A protein surface that mixes greasy side chains with polar groups poses a chemical problem: a binder must cover the first while replacing any hydrogen bonds it takes from the second. The site here, made of helix, strand and loop on a bacterial thioesterase, is such a surface. All structures and binding changes below come from computer prediction, with nothing measured in the lab.

Target sequence: MRFTIKQAVRFRDLDAMGHVNNATYFTYMEEARKEFFNHLLNCASPEDFPFVLAGISCNFSKPIQLKDKVLAVDLWLTHLGRKSFTFSYELYRPDEPSWVFATGESVQVFYDYQQNKSIEIPTDFKVKVQQYLGPKGKS

Starting 66-residue minibinder: SDDDNADWDREVEEPAPGGTLDAALALVQELIRAHFAGLTNIAMRIDLPLDESGRYRVRIRVRRLN

Predicted structure:
């Protein structure tokens, strides 16, 4: 299954052309990650996660404008490896899900900050996220 | 990922000030606004590699979608 949040489009998110700045799409994906981990792990701070972000990408298909008011962000796992896992994202109109603004991907690596090295994903985490594991794209 | 085999149109790469993840994420925002603002129908890949001292770098690659 996919984890879904609703994201308000704020005036401060817009560039001079009235479109949401490309940088802000990554902020929307970050908010989805924070909400997902709050849902899953009952974390109080988004900075307490025991993993590092190795990379993030976005395909920008359609602009988001102030008139959109609210967008939906789906987040799910498309890869669950030994030390790393991949989130996939879809940003779309809540009332018209076929109207996709963007798709994204992020790679997280479980990490021991004291030893400055990657570590294996805990079994407890794998069990908790299993229901969110699915294919890229439409599922 | 298929992105590793793509031809990229534009690229920027800079060290994160102070080498932290928070600084790297702030630098991503700054670089996108400075170099890639207002672009549509593009793919953007951001890599956050660590150097030999454990300090973050930011690499942003952009190409047009077909």
């Amino acid at each position: 299954m996919r984890f879904t949040i609703k994201q308000a489009v704020r005036f401060r998110d817009l560039d001079a052309m009235g479109h949401v700045n490309n940088a802000t799409y990554f902020t929307y994906m970050e908010e989805a990650r924070k909400e997902f981990f709050n849902h899953l792990l009952n974390c109080a701070s988004p900075e307490d996660f025991p993993f590092v972000l190795a990379g993030i990408s976005c395909n920008f298909s359609k602009p988001i404008q102030l008139k959109d008011k609210v967008l939906a962000v789906d987040l799910w796992l498309t890869h669950l490896g030994r030390k790393s896992f991949t989130f996939s994202y879809e940003l779309y109109r809540p009332d018209e899900p076929s109207w996709v603004f963007a798709t994204g991907e992020s790679v997280q690596v479980f990490y021991d900050y004291q030893q400055n090295k990657s570590i294996e994903i805990p079994t407890d985490f794998k069990v908790k996220v299993q229901q969110y594991l699915g294919p890229k794209g439409k599922s | 990922s298929d992105d590793d085999n793509a031809d990229w149109d534009r690229e920027v790469e800079e060290p994160a000030p102070g080498g932290t993840l928070d600084a790297a994420l702030a630098l991503v925002q700054e670089l996108i606004r400075a170099h890639f603002a207002g672009l549509t129908n593009i793919a953007m890949r951001i890599d956050l590699p660590l150097d030999e001292s454990g300090r973050y770098r930011v690499r942003i690659r952009v190409r047009r979608l077909n």

In the starting model, the binder's second strand pairs with the target's strand from A54 to F60. The binder's helix lies against target A23 and F26, and the following loop meets target N22. Each variant is made from, and compared with, the best design so far, called the baseline. Substitutions always refer to the binder.

## Variant 1: added acids

What does N5D+D9E+S53E do?

Result: The set is predicted to be harmless, and the baseline stays. Binder positions 5 and 9, in a loop and the first strand, have no steady target contact before or after. In another loop, the new E53 only grazes target N116. Binder L50 and Y56 gain packing on target Y111 and V52, without evident benefit.

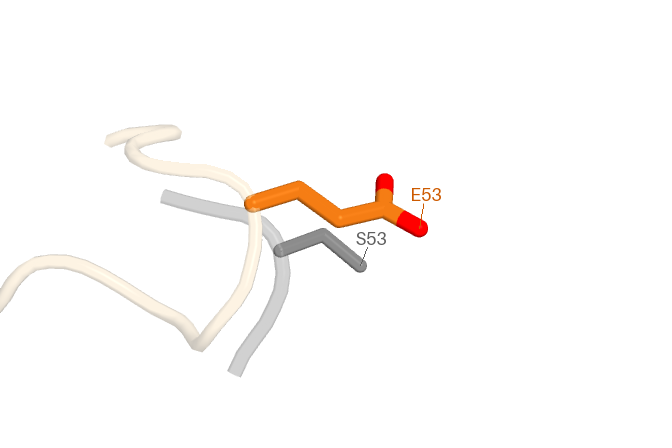
S53E, with no target residue near enough to draw; close-ups show the old side chain in gray, the new in orange and target residues in blue. Dashes in these pictures mark polar contacts in a single prediction; the text follows the consensus of the predictions, so the two can differ.

## Variant 2: valine in the loop

How does L39V fare in the loop after the helix?

Result: The prediction is that it is harmful. Both residues hydrogen-bond to target N22 through their backbone, so the contacts do not explain the loss. Valine branches closer to the backbone and may favor a different loop shape.

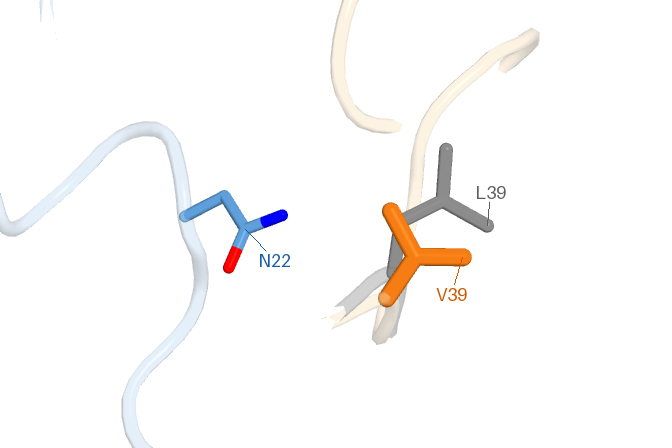
L39V beside target N22.

## Variant 3: an isomer in the helix

Does I32L, which only moves a methyl group, matter?

Result: It is predicted to be harmful. Binder I32 packs against target N22, A23 and F26, whereas leucine keeps A23 and F26 but loses N22. Both are similarly greasy, so shape probably makes the difference.

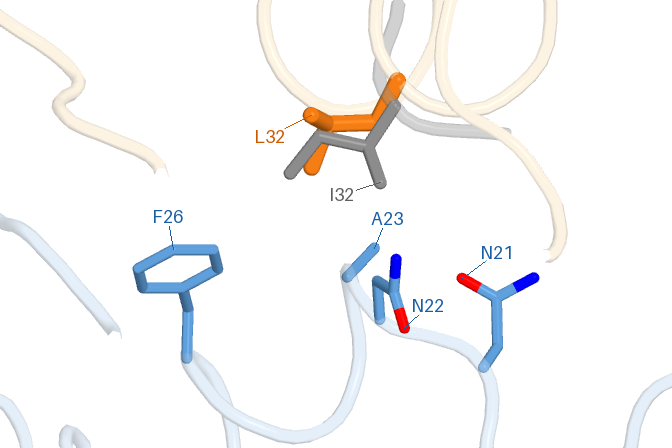
I32L with target N21, N22, A23 and F26.

## Variant 4: a larger ring

What comes of Y56W in a binder loop?

Result: This substitution is predicted to be helpful and joins the baseline. Tyrosine only skims target V52 and L53, while tryptophan settles against V52. Its broader ring plausibly covers this hydrophobic side chain better.

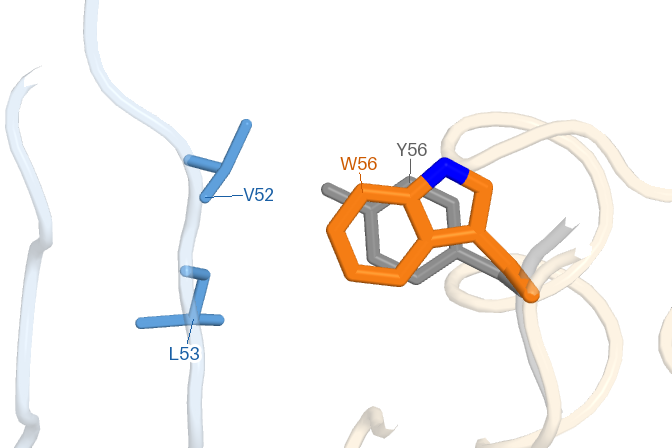
Y56W near target V52 and L53.

## Variant 5: two smaller side chains

What happens with I42V+W56Y?

Result: The pair is predicted to be harmful. In the strand, binder V42 keeps isoleucine's backbone pairing and packing with target F60. The returning tyrosine only brushes target V52, and binder F36 loses its backbone bond to target N22. Undoing the tryptophan could account for the loss, leaving valine's own effect unclear.

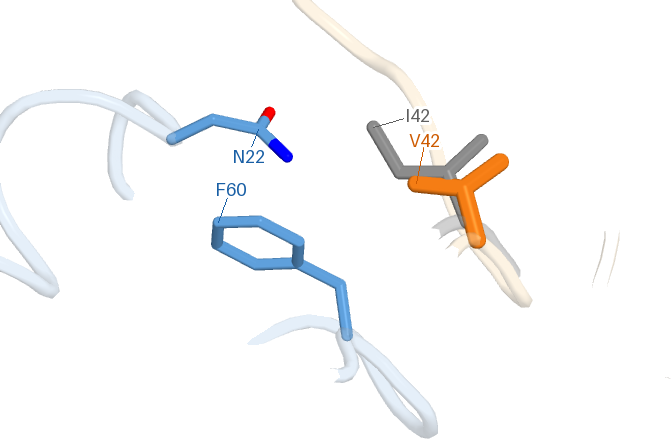
I42V with target N22 and F60.

## Variant 6: a loop glutamate

What does S53E do alone?

Result: It is predicted to be harmless, leaving the baseline unchanged. Neither serine nor glutamate holds a steady target contact, so the added charge probably just faces water.

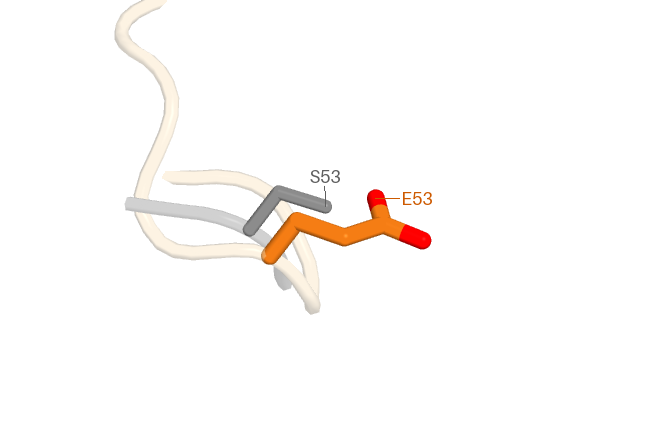
S53E, with no target residue close enough to draw.

## Variant 7: helix and strand together

How does L25H+R33N+R45K compare?

Result: Together these are predicted to be harmless, and none is carried forward. In the helix, binder position 25 still just grazes target L53, while N33 trades arginine's packing on target N21 for a hydrogen bond to it. In the strand, lysine rests on target S57 as arginine did. Binder Q29 loses its hydrogen bond to the backbone of target A23, with no net cost apparent.

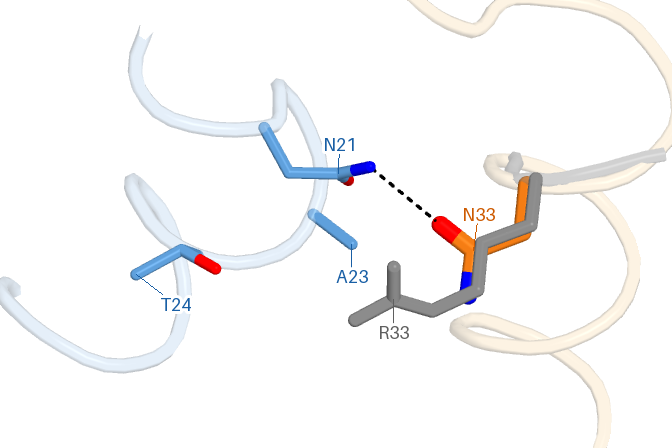
R33N with target N21, A23 and T24.

## Variant 8: threonine in the helix

And what about R33T?

Result: This one is predicted to be harmful. Arginine packs on target N21, but threonine makes no steady contact. Binder Q29 again loses its bond to target A23, though variant 7 tolerated that. Losing touch with N21 is the likelier cause, since asparagine kept a contact there.

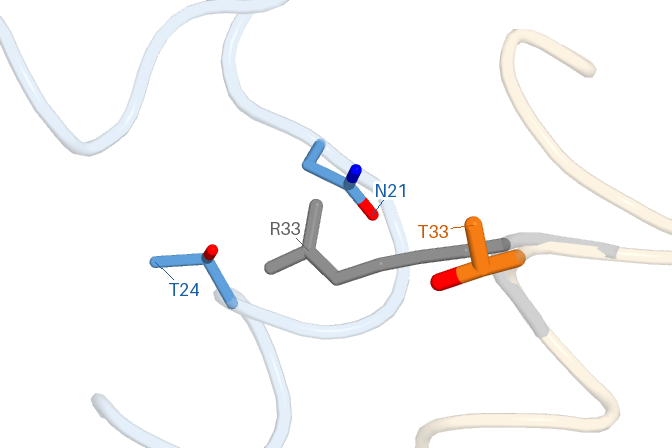
R33T near target N21 and T24.

## Variant 9: serine and methionine

What follows from R33S+D47M?

Result: The combination is predicted to be very harmful. Binder S33 only brushes target N21 and A23, and binder Q29 loses its bond to A23. In the strand, methionine skims target A54 and G55 just as aspartate did. Weaker contact with N21 fits variant 8, but the contacts do not explain so large a drop, and either substitution may contribute.

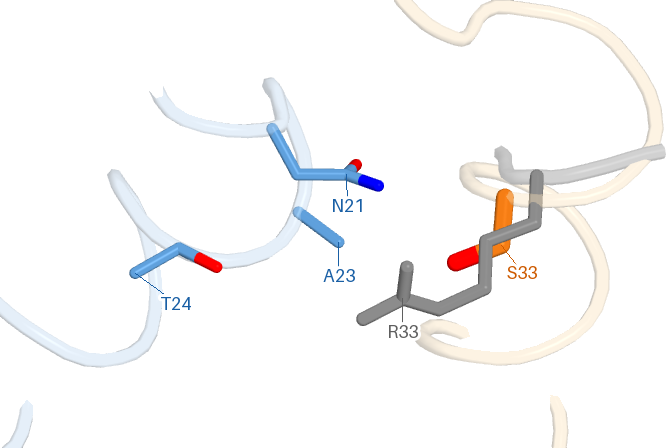
R33S with target N21, A23 and T24.

## Variant 10: rings in the loops

What is the effect of F36H+L39P+L65F?

Result: The trio is predicted to be helpful and becomes the baseline. Binder F36 offered target N22 a backbone hydrogen bond. H36 packs on target N21 and N22 and hydrogen-bonds to N22, including its backbone. Binder P39 gives up leucine's backbone bond to N22 and packs on target H19 and P63, while binder A37 and G38 now bond to N22 through their backbones. Near the binder's end, F65 rests on target N59 as leucine did.

Elsewhere, binder L21 gains target Y113, while binder Q29, I32 and L48 lose contacts with target A23, N22 and L53, respectively. The reorganized loop looks like the source of the gain, but this variant cannot divide the credit.

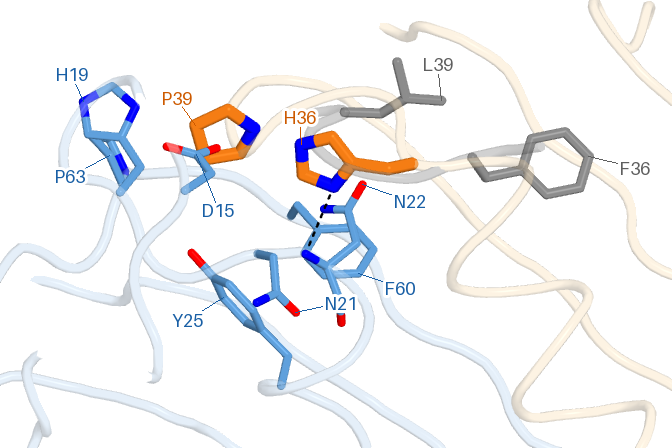
L39P and F36H, with the old binder laid onto the new pose, near target H19, N21, N22 and P63.

## Variant 11: leucine in the loop

What does P39L do in this setting?

Result: It is predicted to be strongly harmful. Leucine packs on target N22 and makes a backbone bond to it, but proline's packing on target H19 and P63 disappears. Contacts along the helix also shift, with binder L21 leaving target V52 and Y113. Proline's ring restricts the backbone, so it probably holds the loop in a shape that suits this site.

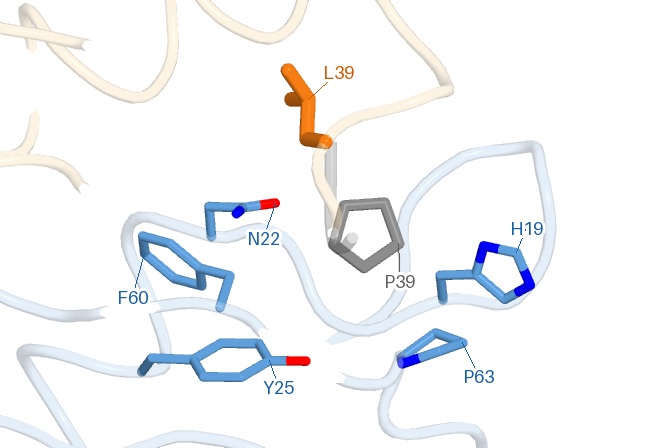
P39L with target H19, N22, Y25, F60 and P63.

## Variant 12: hydrophobic exchanges

How does L21I+I42M+L48F turn out?

Result: These are predicted to be very harmful together. In the helix, binder I21 loses leucine's packing on target V52 and Y113. Binder M42 and F48 keep their backbone pairing and add packing on target N22 and L53, respectively. Binder H36, however, loses its hydrogen bonds to N22 and its packing on target N21. The added packing seems a poor trade, though no single substitution can be blamed.

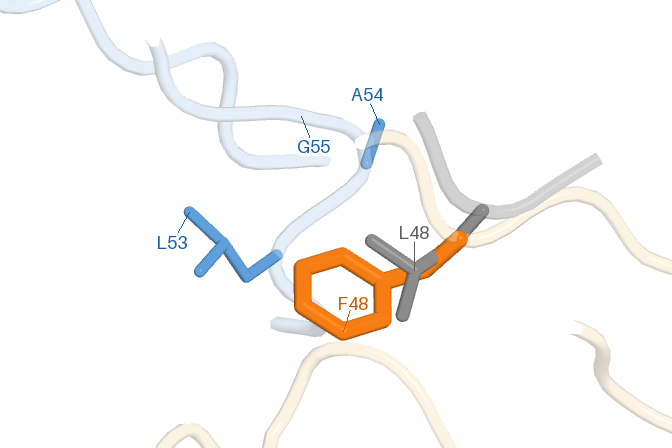
L48F with target L53, A54 and G55.

## Variant 13: along the helix

What happens with L21K+I32F+R33L?

Result: The predicted effect is strongly harmful. Binder K21 loses target V52 and Y113, plausibly because a charged side chain suits that greasy patch poorly. Binder F32 retains target A23 and F26, and L33 loses arginine's faint touch on A23. Binder H36 again loses its hydrogen bonds to target N22, suggesting that helix changes can unsettle the loop.

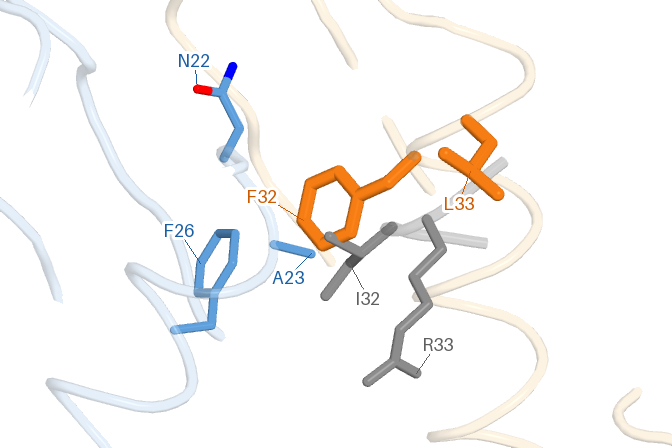
I32F and R33L with target N22, A23 and F26.

## Variant 14: tyrosine and leucine

What does L21Y+F65L bring?

Result: The pair is predicted to be helpful, and both enter the baseline. Binder Y21 still packs on target V52 and exchanges the contact with target Y113 for a hydrogen bond to the backbone of target L53. Binder L48 and W56 gain packing on L53 and V52, respectively. Position 65 meets target N59 either way, so tyrosine, with its greasy ring and polar tip, is the likelier contributor, though it is not tested alone.

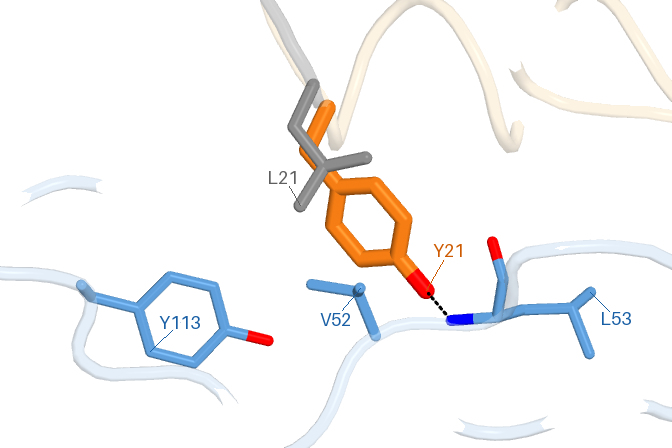
L21Y with target V52, L53 and Y113.

## Variant 15: two alanines

How does the design respond to P39A+L48A?

Result: This is predicted to be very harmful. Binder A39 makes a backbone bond to target N22 but lacks proline's packing on target H19 and P63, and binder H36 and A37 each lose a bond to N22. Just past the strand, binder A48 keeps its backbone pairing with target A54 but no longer packs on target L53 or A54. Losing proline may be enough, given variant 11, so the cost of L48A is uncertain.

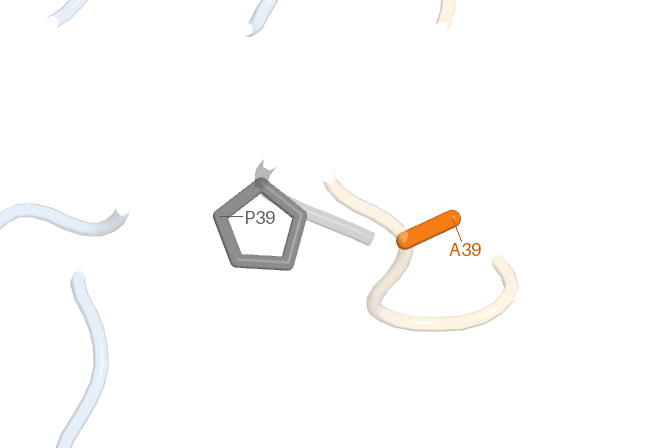
P39A, with the old binder laid onto the new pose and no target residue close enough to draw.

## Variant 16: an aliphatic side chain

What does H36L change?

Result: It is predicted to be harmful. Leucine still packs on target N22, but lacks histidine's hydrogen bonds to it and the contact with target N21. Binder A37 also loses its bond to N22, and binder T40 replaces P39 against target P63. This polar spot appears to reward histidine's ring nitrogens.

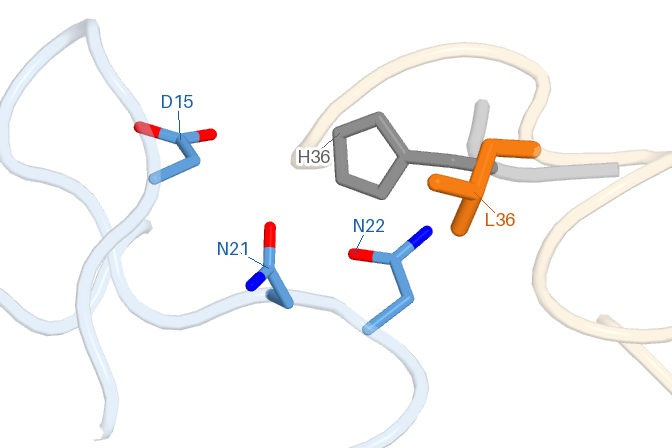
H36L with target D15, N21 and N22.

## Variant 17: tyrosine and isoleucine

How does H36Y+D47I fare?

Result: The pair is predicted to be harmful. Binder Y36 makes only a backbone bond to target N22, as phenylalanine did, and binder A37 and G38 lose theirs. Binder I47 grazes target A54 and G55 much like aspartate. The loop is the likelier cause, which suggests that a larger ring, even with a polar tip, cannot stand in for histidine.

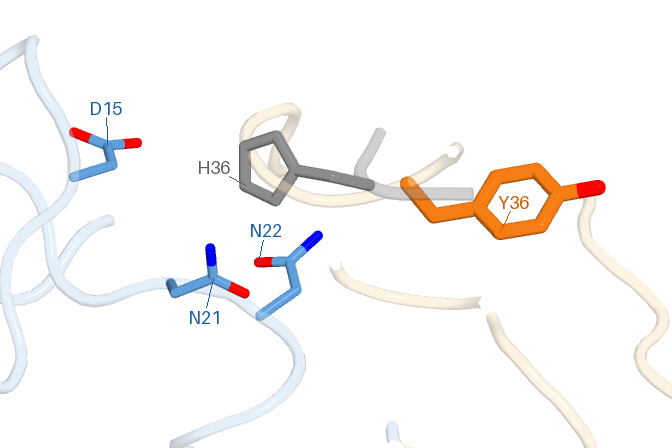
H36Y with target D15, N21 and N22.

## Variant 18: one carbon fewer

Does I46V in the strand make a difference?

Result: It is predicted to be harmless, and the baseline keeps isoleucine. Valine loses the packing on target F26 and I56 but preserves the backbone pairing with I56. That pairing may matter more here, and valine suits strands well.

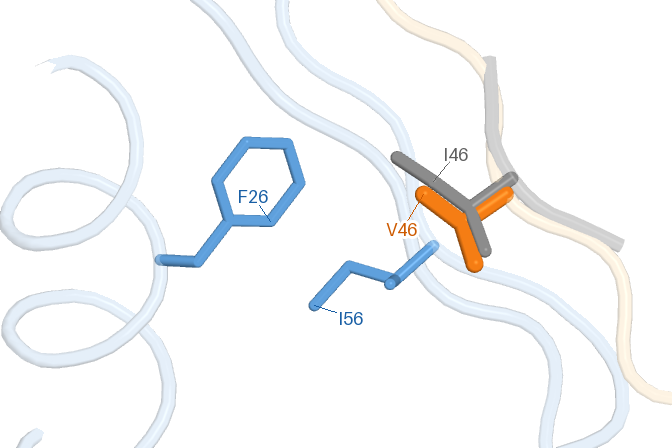
I46V with target F26 and I56.

## Variant 19: added bulk on the strand

What about A43L?

Result: The substitution is predicted to be harmful. Alanine hardly touches target C58 and N59, and leucine adds only a faint contact with target S57. Binder R45 loses its hydrogen bond to N59, and binder H36 loses its hold on target N21 and the N22 backbone. The extra bulk may shift the binder without gaining useful packing.

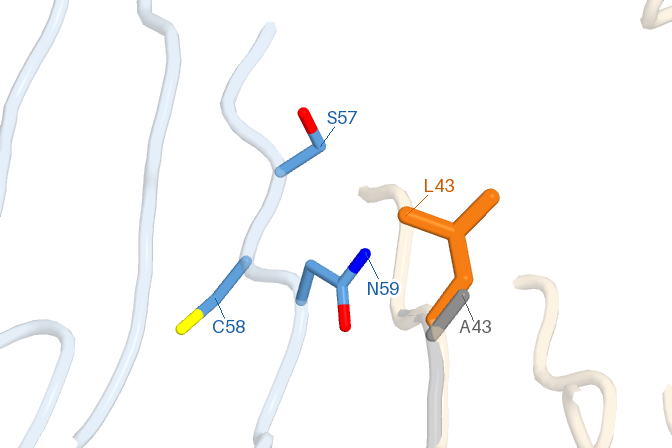
A43L with target S57, C58 and N59.

## What this target wants

The best design is variant 14, which differs from the start by L21Y+F36H+L39P+Y56W. It has a confidently modelled interface and is predicted to bind far better than the start.

Final sequence: SDDDNADWDREVEEPAPGGTYDAALALVQELIRAHHAGPTNIAMRIDLPLDESGRWRVRIRVRRLN

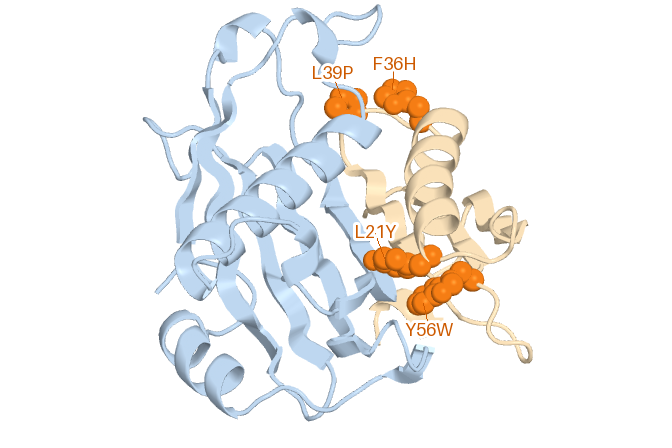
The whole final complex, with the target pale blue, the binder pale orange and side chains that differ from the start as orange spheres.

The predictions favor a binder whose residues 41 to 48 pair backbone to backbone with the target's strand, with hydrophobic side chains at 42, 44 and 48 covering target F60, F26 and L53. Isoleucine or valine serves at 46, and alanine is preferred to leucine at 43.

Around target N22, they favor histidine at binder 36 for hydrogen bonding, the backbones of binder 37 and 38 as further partners, and proline at 39 against target H19 and P63. Around target V52, they favor aromatics: tryptophan at binder 56 and, less certainly, tyrosine at 21. In the helix, isoleucine is preferred to leucine at 32, and arginine to threonine at 33.

The changes to avoid are those that replace the histidine or proline, disturb their loop's bonds to target N22, or pull binder position 21 off target V52. Adding charge at binder positions that hardly reach the target brings no predicted gain.